# A minibinder against the UPF0301 protein CMN45_07840

Let's begin with the surface the binder covered. On this alphaproteobacterial protein, the UPF0301 family member CMN45_07840, it took in a short helix, the neighbouring loops and a few strand residues, mixing hydrophobic side chains with polar and charged ones. The binder was a helical protein of 67 residues.

Target sequence: MMKNALTGQLLIASPQIDDTRFANSVILICKHDSDQAMGLIINQKVNNLDLDALTSQLDIGTPLFNGDVPIHYGGPVEKSRGIVLHSKDHMIPESIIIGDVAAMTANIRIISEIAEGHGPSEFIIALGHAGWTAGQLEKEIKDNCWITMPYAHDLVFSCLSRNQWQDCYSRLGIATEHMSSSIGHA

Starting binder: QLLSPREDLEITLEFFARLEAEKYPDLDAEEFAEIVEAAKASVDEDTDPREVLRVVAEHFRRFFARR

In silico complex, binder last:
């Protein structure tokens, strides 16, 4: 049994993170146990894809909204596989509860329901995810690659914003400029 | 960004390919990879996403017409 599981919490990239694939990222931890961790980047998009392009592939009729809904980049693992992070007001049998705060669903059917206006009231459609093997996430946190903070619904289900990473640091009371510049002061 | 223009294109293309592959239940992983690589060679970073969709669908159709 894992004593300090981080499922449902936010993981915020340190300004000094070496892995540029995660620069300025905010991740919702979807699963964390003794064998692995899995998360979704919530503040990055796939630039060439939106919900309108996806609904035309699915042969769905006219969606109920304009199609300005971005598709998120969820992380470097299985970058072409879709996962929907969503509110719990709408679940299908394949939906998995995330730490009592949200759900995730990999079945394409929920995307069809979203496009038709019958899906969860709040959602993020993401391609790919972030993954950690046993002990890896814990080590990276100990090495100051990430800062953790409690789940914040409004940060997770907001429109994509250049400021979500900075918003996390503001809530924690940490100035990002002081994290990098104060040590380099000459 | 986290994604170069080429990476963005390839993620988009592969996602469309996985959706298209659902129409072909007998498709194995090696066949899928072959179709995807051929489709990637047919497009560049400036290709409109709807054209990427058409390219993917055409490559699946052609592959199964020859099979």
């Amino acid at each position: 049994m894992m004593k300090n599981a981080l499922t449902g919490q936010l993981l915020i990239a340190s300004p000094q993170i070496d892995d540029t694939r995660f620069a300025n990222s905010v991740i919702l931890i979807c699963k964390h146990d003794s064998d692995q961790a899995m998360g979704l980047i919530i503040n990055q998009k796939v630039n060439n894809l939106d919900l309108d392009a996806l609904t035309s592939q699915l042969d769905i009729g006219t969606p109920l909204f304009n199609g300005d809904v971005p598709i998120h980049y969820g992380g470097p693992v299985e970058k072409s596989r879709g996962i929907v992070l969503h509110s719990k007001d709408h679940m299908i049998p394949e939906s998995i509860i995330i730490g009592d705060v949200a759900a995730m669903t990999a079945n394409i059917r929920i995307i069809s329901e979203i496009a038709e206006g019958h899906g969860p009231s709040e959602f993020i459609i993401a391609l790919g995810h972030a993954g950690w093997t046993a002990g890896q996430l814990e080590k990276e946190i100990k090495d100051n690659c990430w800062i953790t903070m409690p789940y914040a619904h409004d940060l997770v289900f907001s429109c994509l914003s250049r400021n979500q990473w900075q918003d996390c640091y503001s809530r924690l009371g940490i100035a990002t400029e002081h994290m990098s510049s104060s040590i380099g002061h000459a | 960004q986290l994604l170069s223009p080429r990476e963005d294109l390839e993620i988009t293309l592969e996602f469309f390919a996985r959706l298209e592959a659902e129409k072909y239940p007998d498709l194995d992983a090696e066949e899928f990879a072959e179709i995807v690589e051929a489709a990637k060679a047919s497009v560049d970073e400036d290709t409109d996403p709807r054209e990427v969709l058409r390219v993917v669908a055409e490559h699946f159709r052609r592959f199964f017409a020859r099979r």

Every structure and outcome you will hear about was computed, with effects on binding inferred from models of the complex rather than measured.

At the start, the binder's first helix lay across the target's Val46, Leu49, Tyr73 and Leu127, while its third helix reached Asn48 and Gln57. Each mutant was built on the best design so far, which I'll call the template, and compared with it. Substitutions always refer to the binder.

## R50K

With R50K, the modelled interface was essentially unchanged. Arg50, in the binder's third helix, had only grazed the target's Asp52, whereas lysine formed a salt bridge with it. Exposed charge pairs compete with water, which may be why this one brought no clear gain. The template stayed.

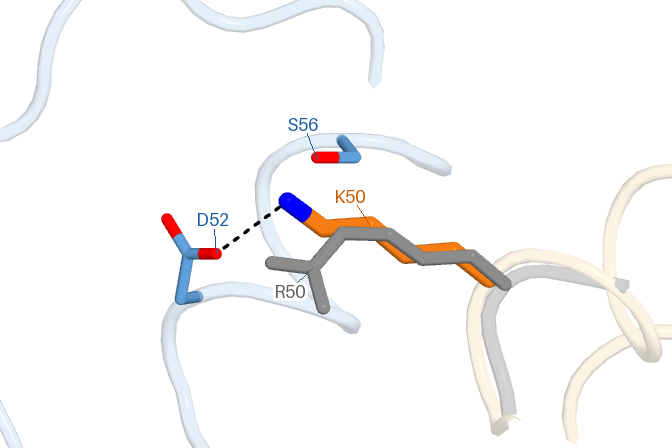
R50K beside the target's Asp52 and Ser56, with the old side chain gray, the new one orange and target residues blue, as in all the close-ups. The close-ups each come from a single predicted structure, whose polar contacts are dashed; the text follows the consensus of the predictions, so the two can differ.

## L53R

L53R made the binder less likely to bind, by the model. Leu53, also in the third helix, had rested against the target's Gln57. With arginine, the complex could no longer be predicted reliably, so I can only suggest that a long, charged side chain was hard to accommodate here. It was dropped.

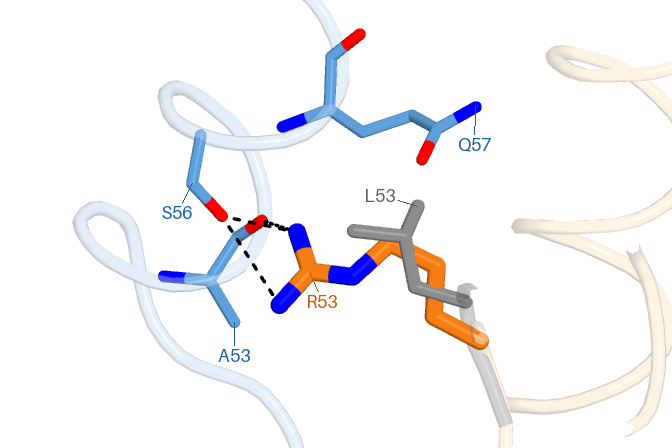
L53R with the target's Ala53, Ser56 and Gln57.

## T12Y + E14D

The modelled interface deteriorated with T12Y + E14D. In the first helix, Thr12 had touched the target's Leu49, and Glu14 its Ser80. The mutant had no dependable placement. A bulky ring could have crowded the first site, or the shorter aspartate could have suited the helix poorly, but we cannot separate these possibilities. Neither was kept.

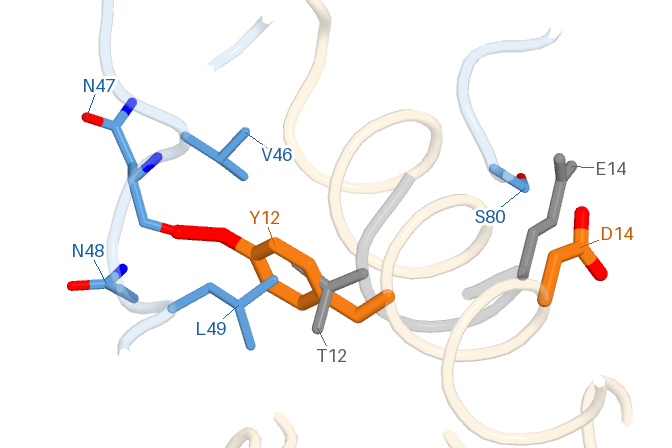
T12Y + E14D with the target's Val46, Asn47, Asn48, Leu49 and Ser80.

## F15T + L53S + A57K

F15T + L53S + A57K strengthened the modelled interaction. The binder's Phe15 had contacted the target's Leu49, Leu54 and Leu127; threonine retained only Leu127. Ser53 replaced leucine's packing with a hydrogen bond to the target's Gln57. And where the binder's Ala57 had made no lasting contact, lysine lay along Gln57 and formed a salt bridge with Asp59.

Elsewhere, the binder's Lys23 also paired with Asp59, and Ile11 took over from Asp8 in touching the target's Val46. Better polar pairing at this edge is a plausible explanation, although no single substitution can claim the gain. This became the template.

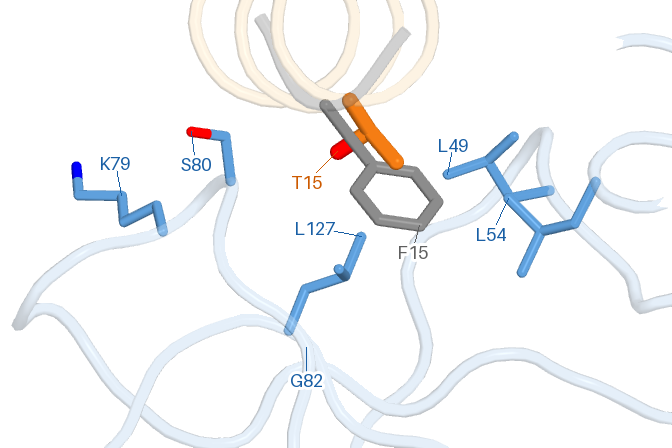
F15T with the target's Leu49, Leu54, Lys79, Ser80 and Leu127.

## L2P + K23R

For L2P + K23R, the model saw little difference in the likelihood of binding. Leu2, in the binder's N-terminal loop, had lain against the target's Arg21, Phe22, Gln44 and Tyr73, and proline gave that up. In possible compensation, the binder's Gln1 made a backbone hydrogen bond with the target's Ala23, and Leu3 and Asp8 reached Val46. Arg23 preserved the bridge to Asp59. The template stood.

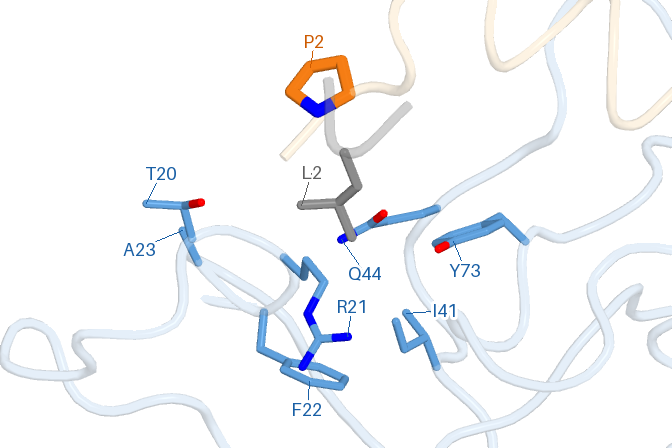
L2P with the target's Arg21, Phe22, Ala23, Gln44 and Tyr73.

## E7G

E7G weakened the modelled interaction. Glu7, in the first helix, had merely brushed the target's Lys79. With glycine, the binder settled into a different pose, in which that residue's backbone hydrogen-bonded to the target's Arg81. So faint an original contact hardly explains the result; glycine may have loosened the helix. Glutamate stayed.

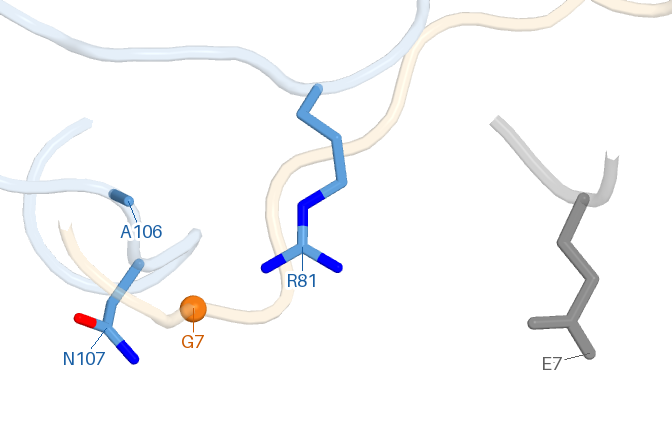
E7G, with the old binder laid onto the new pose, near the target's Arg81, Ala106 and Asn107.

## E22D

E22D left the modelled interface much as it was. Neither glutamate nor aspartate held a contact with the target from this first-helix position, and the charge was conserved. The binder's Asp8 regained its touch on Val46, to no evident benefit, and the template was retained.

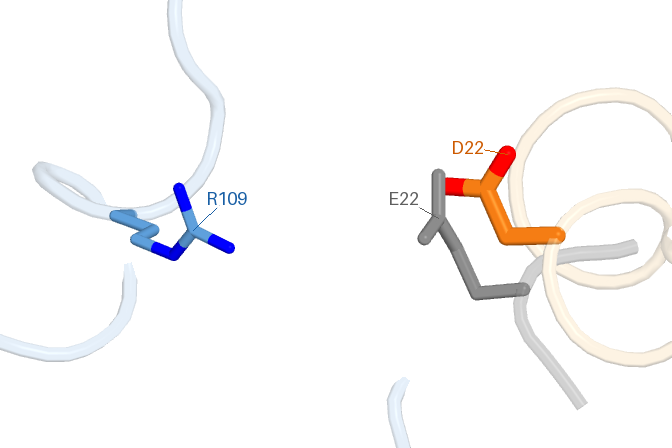
E22D with the target's Arg109.

## K57L

After K57L, the binder was far less likely to bind, by the model. Its Lys57 had lain against the target's Gln57 and paired with Asp59; leucine kept neither contact. The binder's Glu20 also lost its hydrogen bond to Gln57. Because this substitution came alone, it is good evidence that lysine mattered in this template, probably by combining reach with a positive tip. Lysine remained.

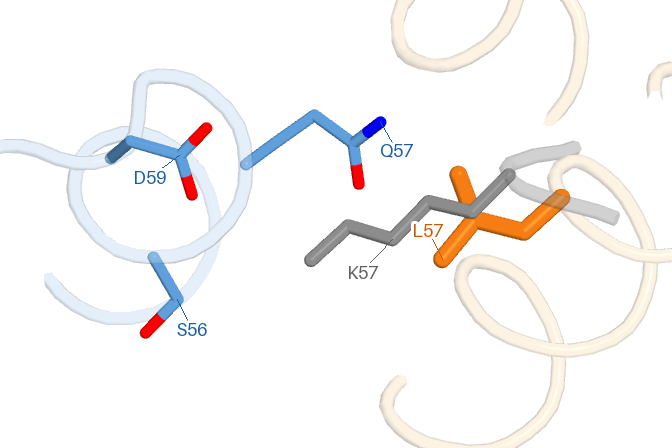
K57L with the target's Ser56, Gln57 and Asp59.

## T12I

The modelled interface improved with T12I. The binder's Thr12 had touched only the target's Leu49, while isoleucine reached Val46 and Asn48 as well. Notice that isoleucine keeps threonine's branched shape but trades the hydroxyl for more hydrocarbon, which plausibly suited this nonpolar patch. The gain came even though the binder's Leu19 slipped off Ile108 and its Lys57 off Gln57. This mutant became the template.

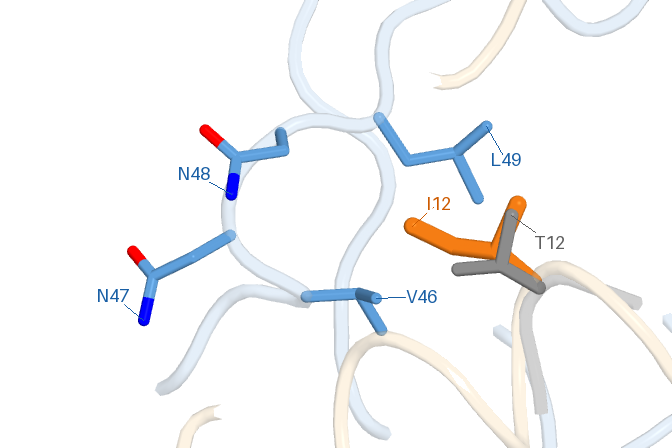
T12I with the target's Val46, Asn47, Asn48 and Leu49.

## K23R

On its own, K23R made the modelled interaction neither stronger nor weaker to any real degree. Both side chains bridged from the first helix to the target's Asp59, suggesting that either positive group would serve. The binder's Leu2 lost touch with the target's Phe22 without apparent cost. The template kept its lysine.

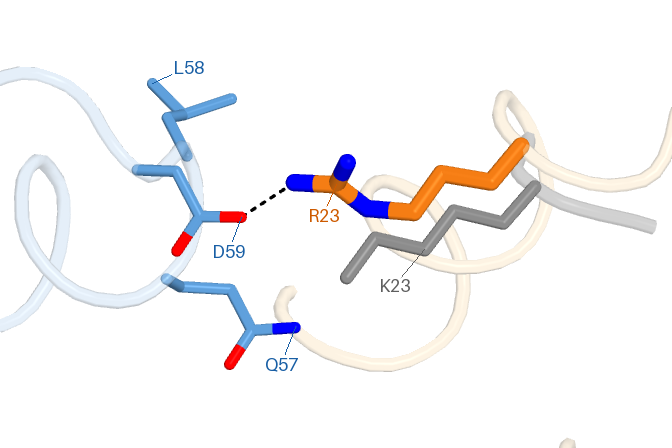
K23R with the target's Gln57, Leu58 and Asp59.

## D8W + I12H + R18E

With D8W + I12H + R18E, the modelled interface deteriorated sharply. The binder's Asp8 had hydrogen-bonded to the target's Asn47, including its backbone, and Ile12 had covered Val46, Asn48 and Leu49. Arg18 had hydrogen-bonded to Ser80 while sitting against the like-charged Arg81.

You might expect glutamate to suit that last neighbour, but no trustworthy complex emerged. Any benefit could have been swamped by replacing a small hydrogen-bonding group with tryptophan and a hydrophobic one with histidine. All three were discarded.

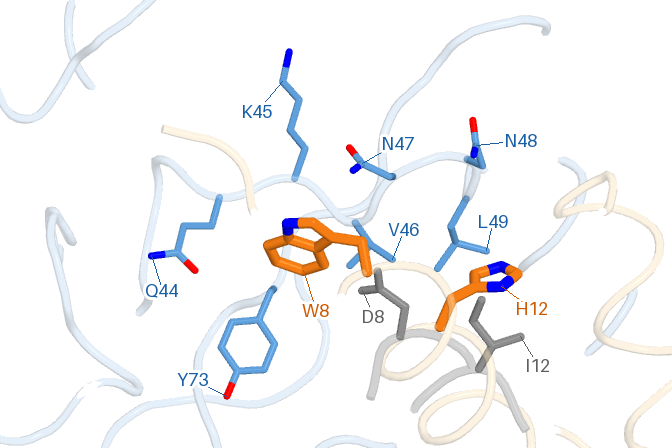
D8W + I12H with the target's Val46, Asn47, Asn48, Leu49 and Tyr73.

## I11V + K23L + S53T

I11V + K23L + S53T made the modelled interaction much weaker. The binder's Ile11 had nestled among the target's Val46, Tyr73, Lys79 and Leu127; the shorter valine reached only Lys79. Leu23 forfeited the salt bridge to Asp59, while Thr53 kept the hydrogen bond to Gln57 and added some packing.

The binder's Asp8 also lost its bond to the Asn47 backbone, and Ile12 its contact with Asn48. I would suspect the valine and the leucine, though neither was tested alone. The template held.

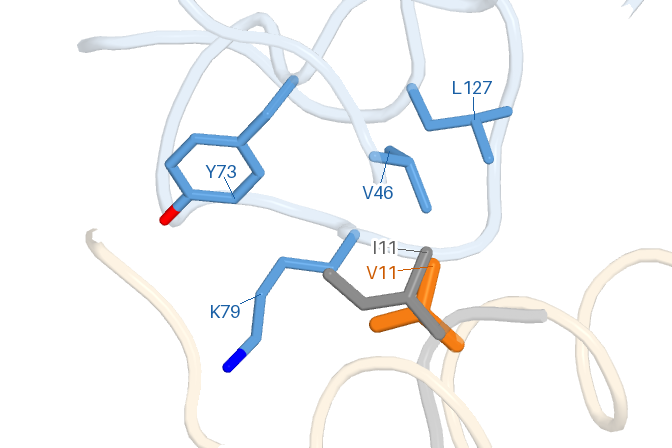
I11V with the target's Val46, Tyr73, Lys79 and Leu127.

## K23R + R50K

The K23R + R50K mutant was about as likely to bind as the template, by the model. Its Arg23 again maintained the bridge to the target's Asp59. This time, neither arginine nor lysine at binder position 50 engaged the target consistently. Both exchanges conserved charge, and neither was carried forward.

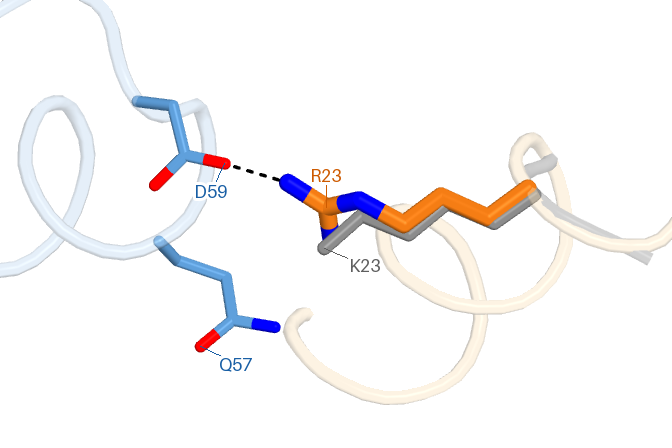
K23R with the target's Gln57 and Asp59.

## I12S + E20Q

A large deterioration of the modelled interface followed I12S + E20Q. The binder's Ile12 had spanned the target's Val46, Asn48 and Leu49, whereas Glu20 only skimmed Gln57 in this template. The model could not place the mutant with confidence. Small, polar serine seems the likelier cause, given isoleucine's advantage over threonine, but the lost charge may have contributed. Both were set aside.

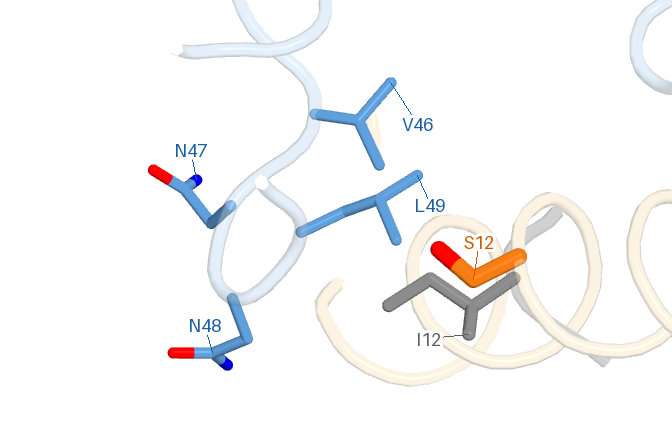
I12S, with the mutant laid onto the earlier design's pose, beside the target's Val46, Asn47, Asn48 and Leu49.

## L2I + F16D

L2I + F16D left the binder much less likely to bind, by the model. Leu2 had contacted the target's Arg21, Phe22, Ala23, Gln44 and Tyr73. Phe16, in the first helix, had leaned on Leu49, Ala53 and Gln57, with a backbone hydrogen bond to the last. No reliable arrangement was found for the mutant. Since binder position 2 had tolerated proline, I would infer that putting a charge against a hydrophobic patch was the greater problem. The template was unchanged.

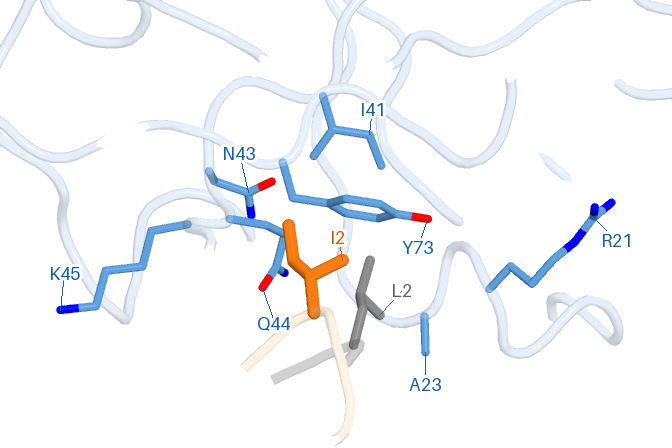
L2I, with the mutant laid onto the earlier design's pose, near the target's Arg21, Ala23, Gln44 and Tyr73.

## L2P

L2P alone scarcely altered the modelled interaction. Leucine's broad contact shrank to a glancing touch on the target's Gln44, while the binder's Gln1 again formed a backbone hydrogen bond with the target's Ala23. The terminal loop apparently had more than one way to sit. Leucine was retained.

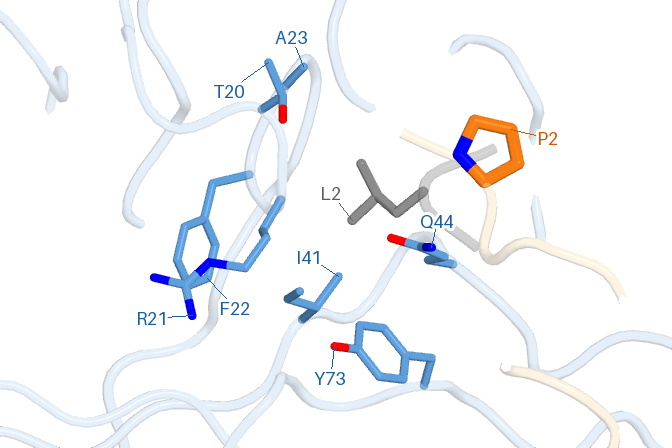
L2P with the target's Arg21, Phe22, Ala23, Gln44 and Tyr73.

## L19N

The modelled interaction got weaker with L19N. Leu19, in the first helix, had rested on the target's Gln57 and Leu58. Asparagine still touched Leu58 and now hydrogen-bonded to Gln57, but the binder's Ser53 lost its own bond to that glutamine. Phe16 also parted from the target's Ala53, and Leu2 from Phe22. One hydrogen bond was apparently exchanged for another at the cost of hydrophobic packing. Leucine stayed.

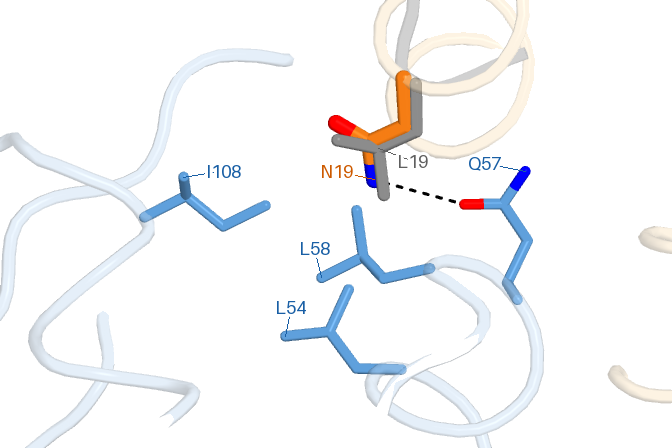
L19N with the target's Leu54, Gln57, Leu58 and Ile108.

## P49A + R50K

P49A + R50K improved the modelled interface. The binder's Pro49, in the third helix, had pressed against the target's Asn48; alanine made only light contact with Asn48, Leu49 and Ala53. Lys50, unlike the arginine before it, settled against the target's Asp52 and Ala53 and formed a salt bridge with Asp52. The binder's Lys57 also regained its packing against Gln57 and hydrogen-bonded to that residue's backbone.

Remember that R50K had made no clear difference earlier. Removing the proline may have let this helix seat better, but P49A was never tested alone, so the credit belongs to the pair. Both were kept.

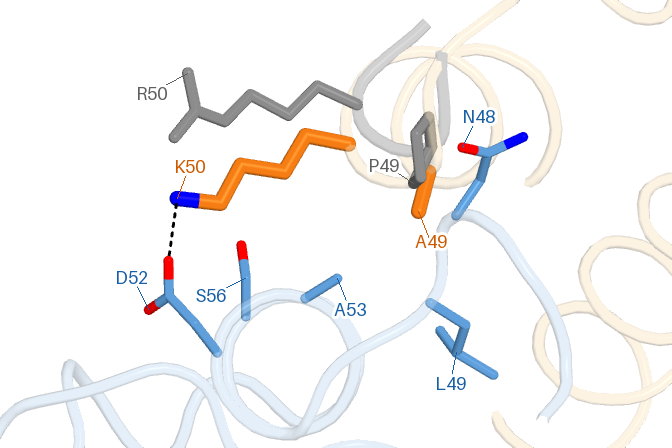
P49A + R50K with the target's Asn48, Leu49, Asp52 and Ala53.

## The design that emerged

That mutant was the best overall, carrying T12I + F15T + P49A + R50K + L53S + A57K. By the model, it was far more likely to bind than the starting design, and its interface was predicted with confidence.

Final binder: QLLSPREDLEIILETFARLEAEKYPDLDAEEFAEIVEAAKASVDEDTDAKEVSRVVKEHFRRFFARR

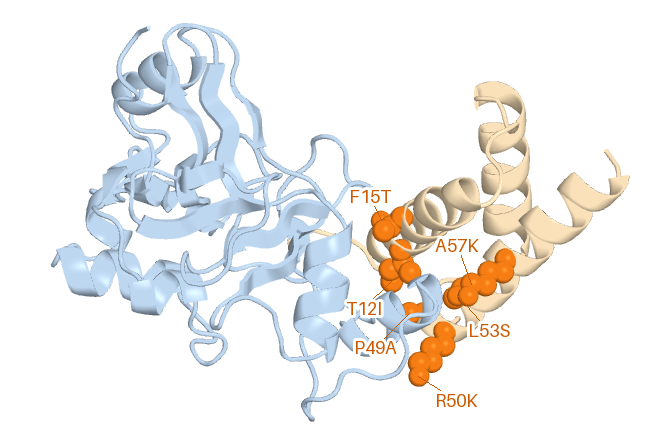
The whole final complex, with the target pale blue, the binder pale orange and the side chains that differ from the start as orange spheres.

## What this target wants

So what did the predictions favor? First, a hydrophobic face on the binder's first helix: Ile11 among the target's Val46, Tyr73 and Leu127, Ile12 over Val46 and Leu49, Phe16 against Leu49 and Leu54, and Leu19 beside Leu58 and Ile108. The evidence was cleanest at positions 12 and 19, which were changed singly. Position 15 did not need an aromatic ring in the favored combination.

Second, they favored polar partners around that face. The binder's Lys57, with lysine or arginine at 23, met the target's Asp59. A small hydroxyl side chain at binder position 53 complemented Gln57, Asp8 hydrogen-bonded to Asn47, and Lys50, accompanied by Ala49, reached Asp52. Binder positions 2 and 22 tolerated proline and aspartate, respectively.

The predictions argued against glycine at binder position 7, asparagine at 19, arginine at 53 and, most strongly among single substitutions, leucine at 57. Less certainly, because the changes came in groups, they discouraged shortening Ile11, removing the charge at 23, and putting bulky or polar residues at 12 or an acid at 16.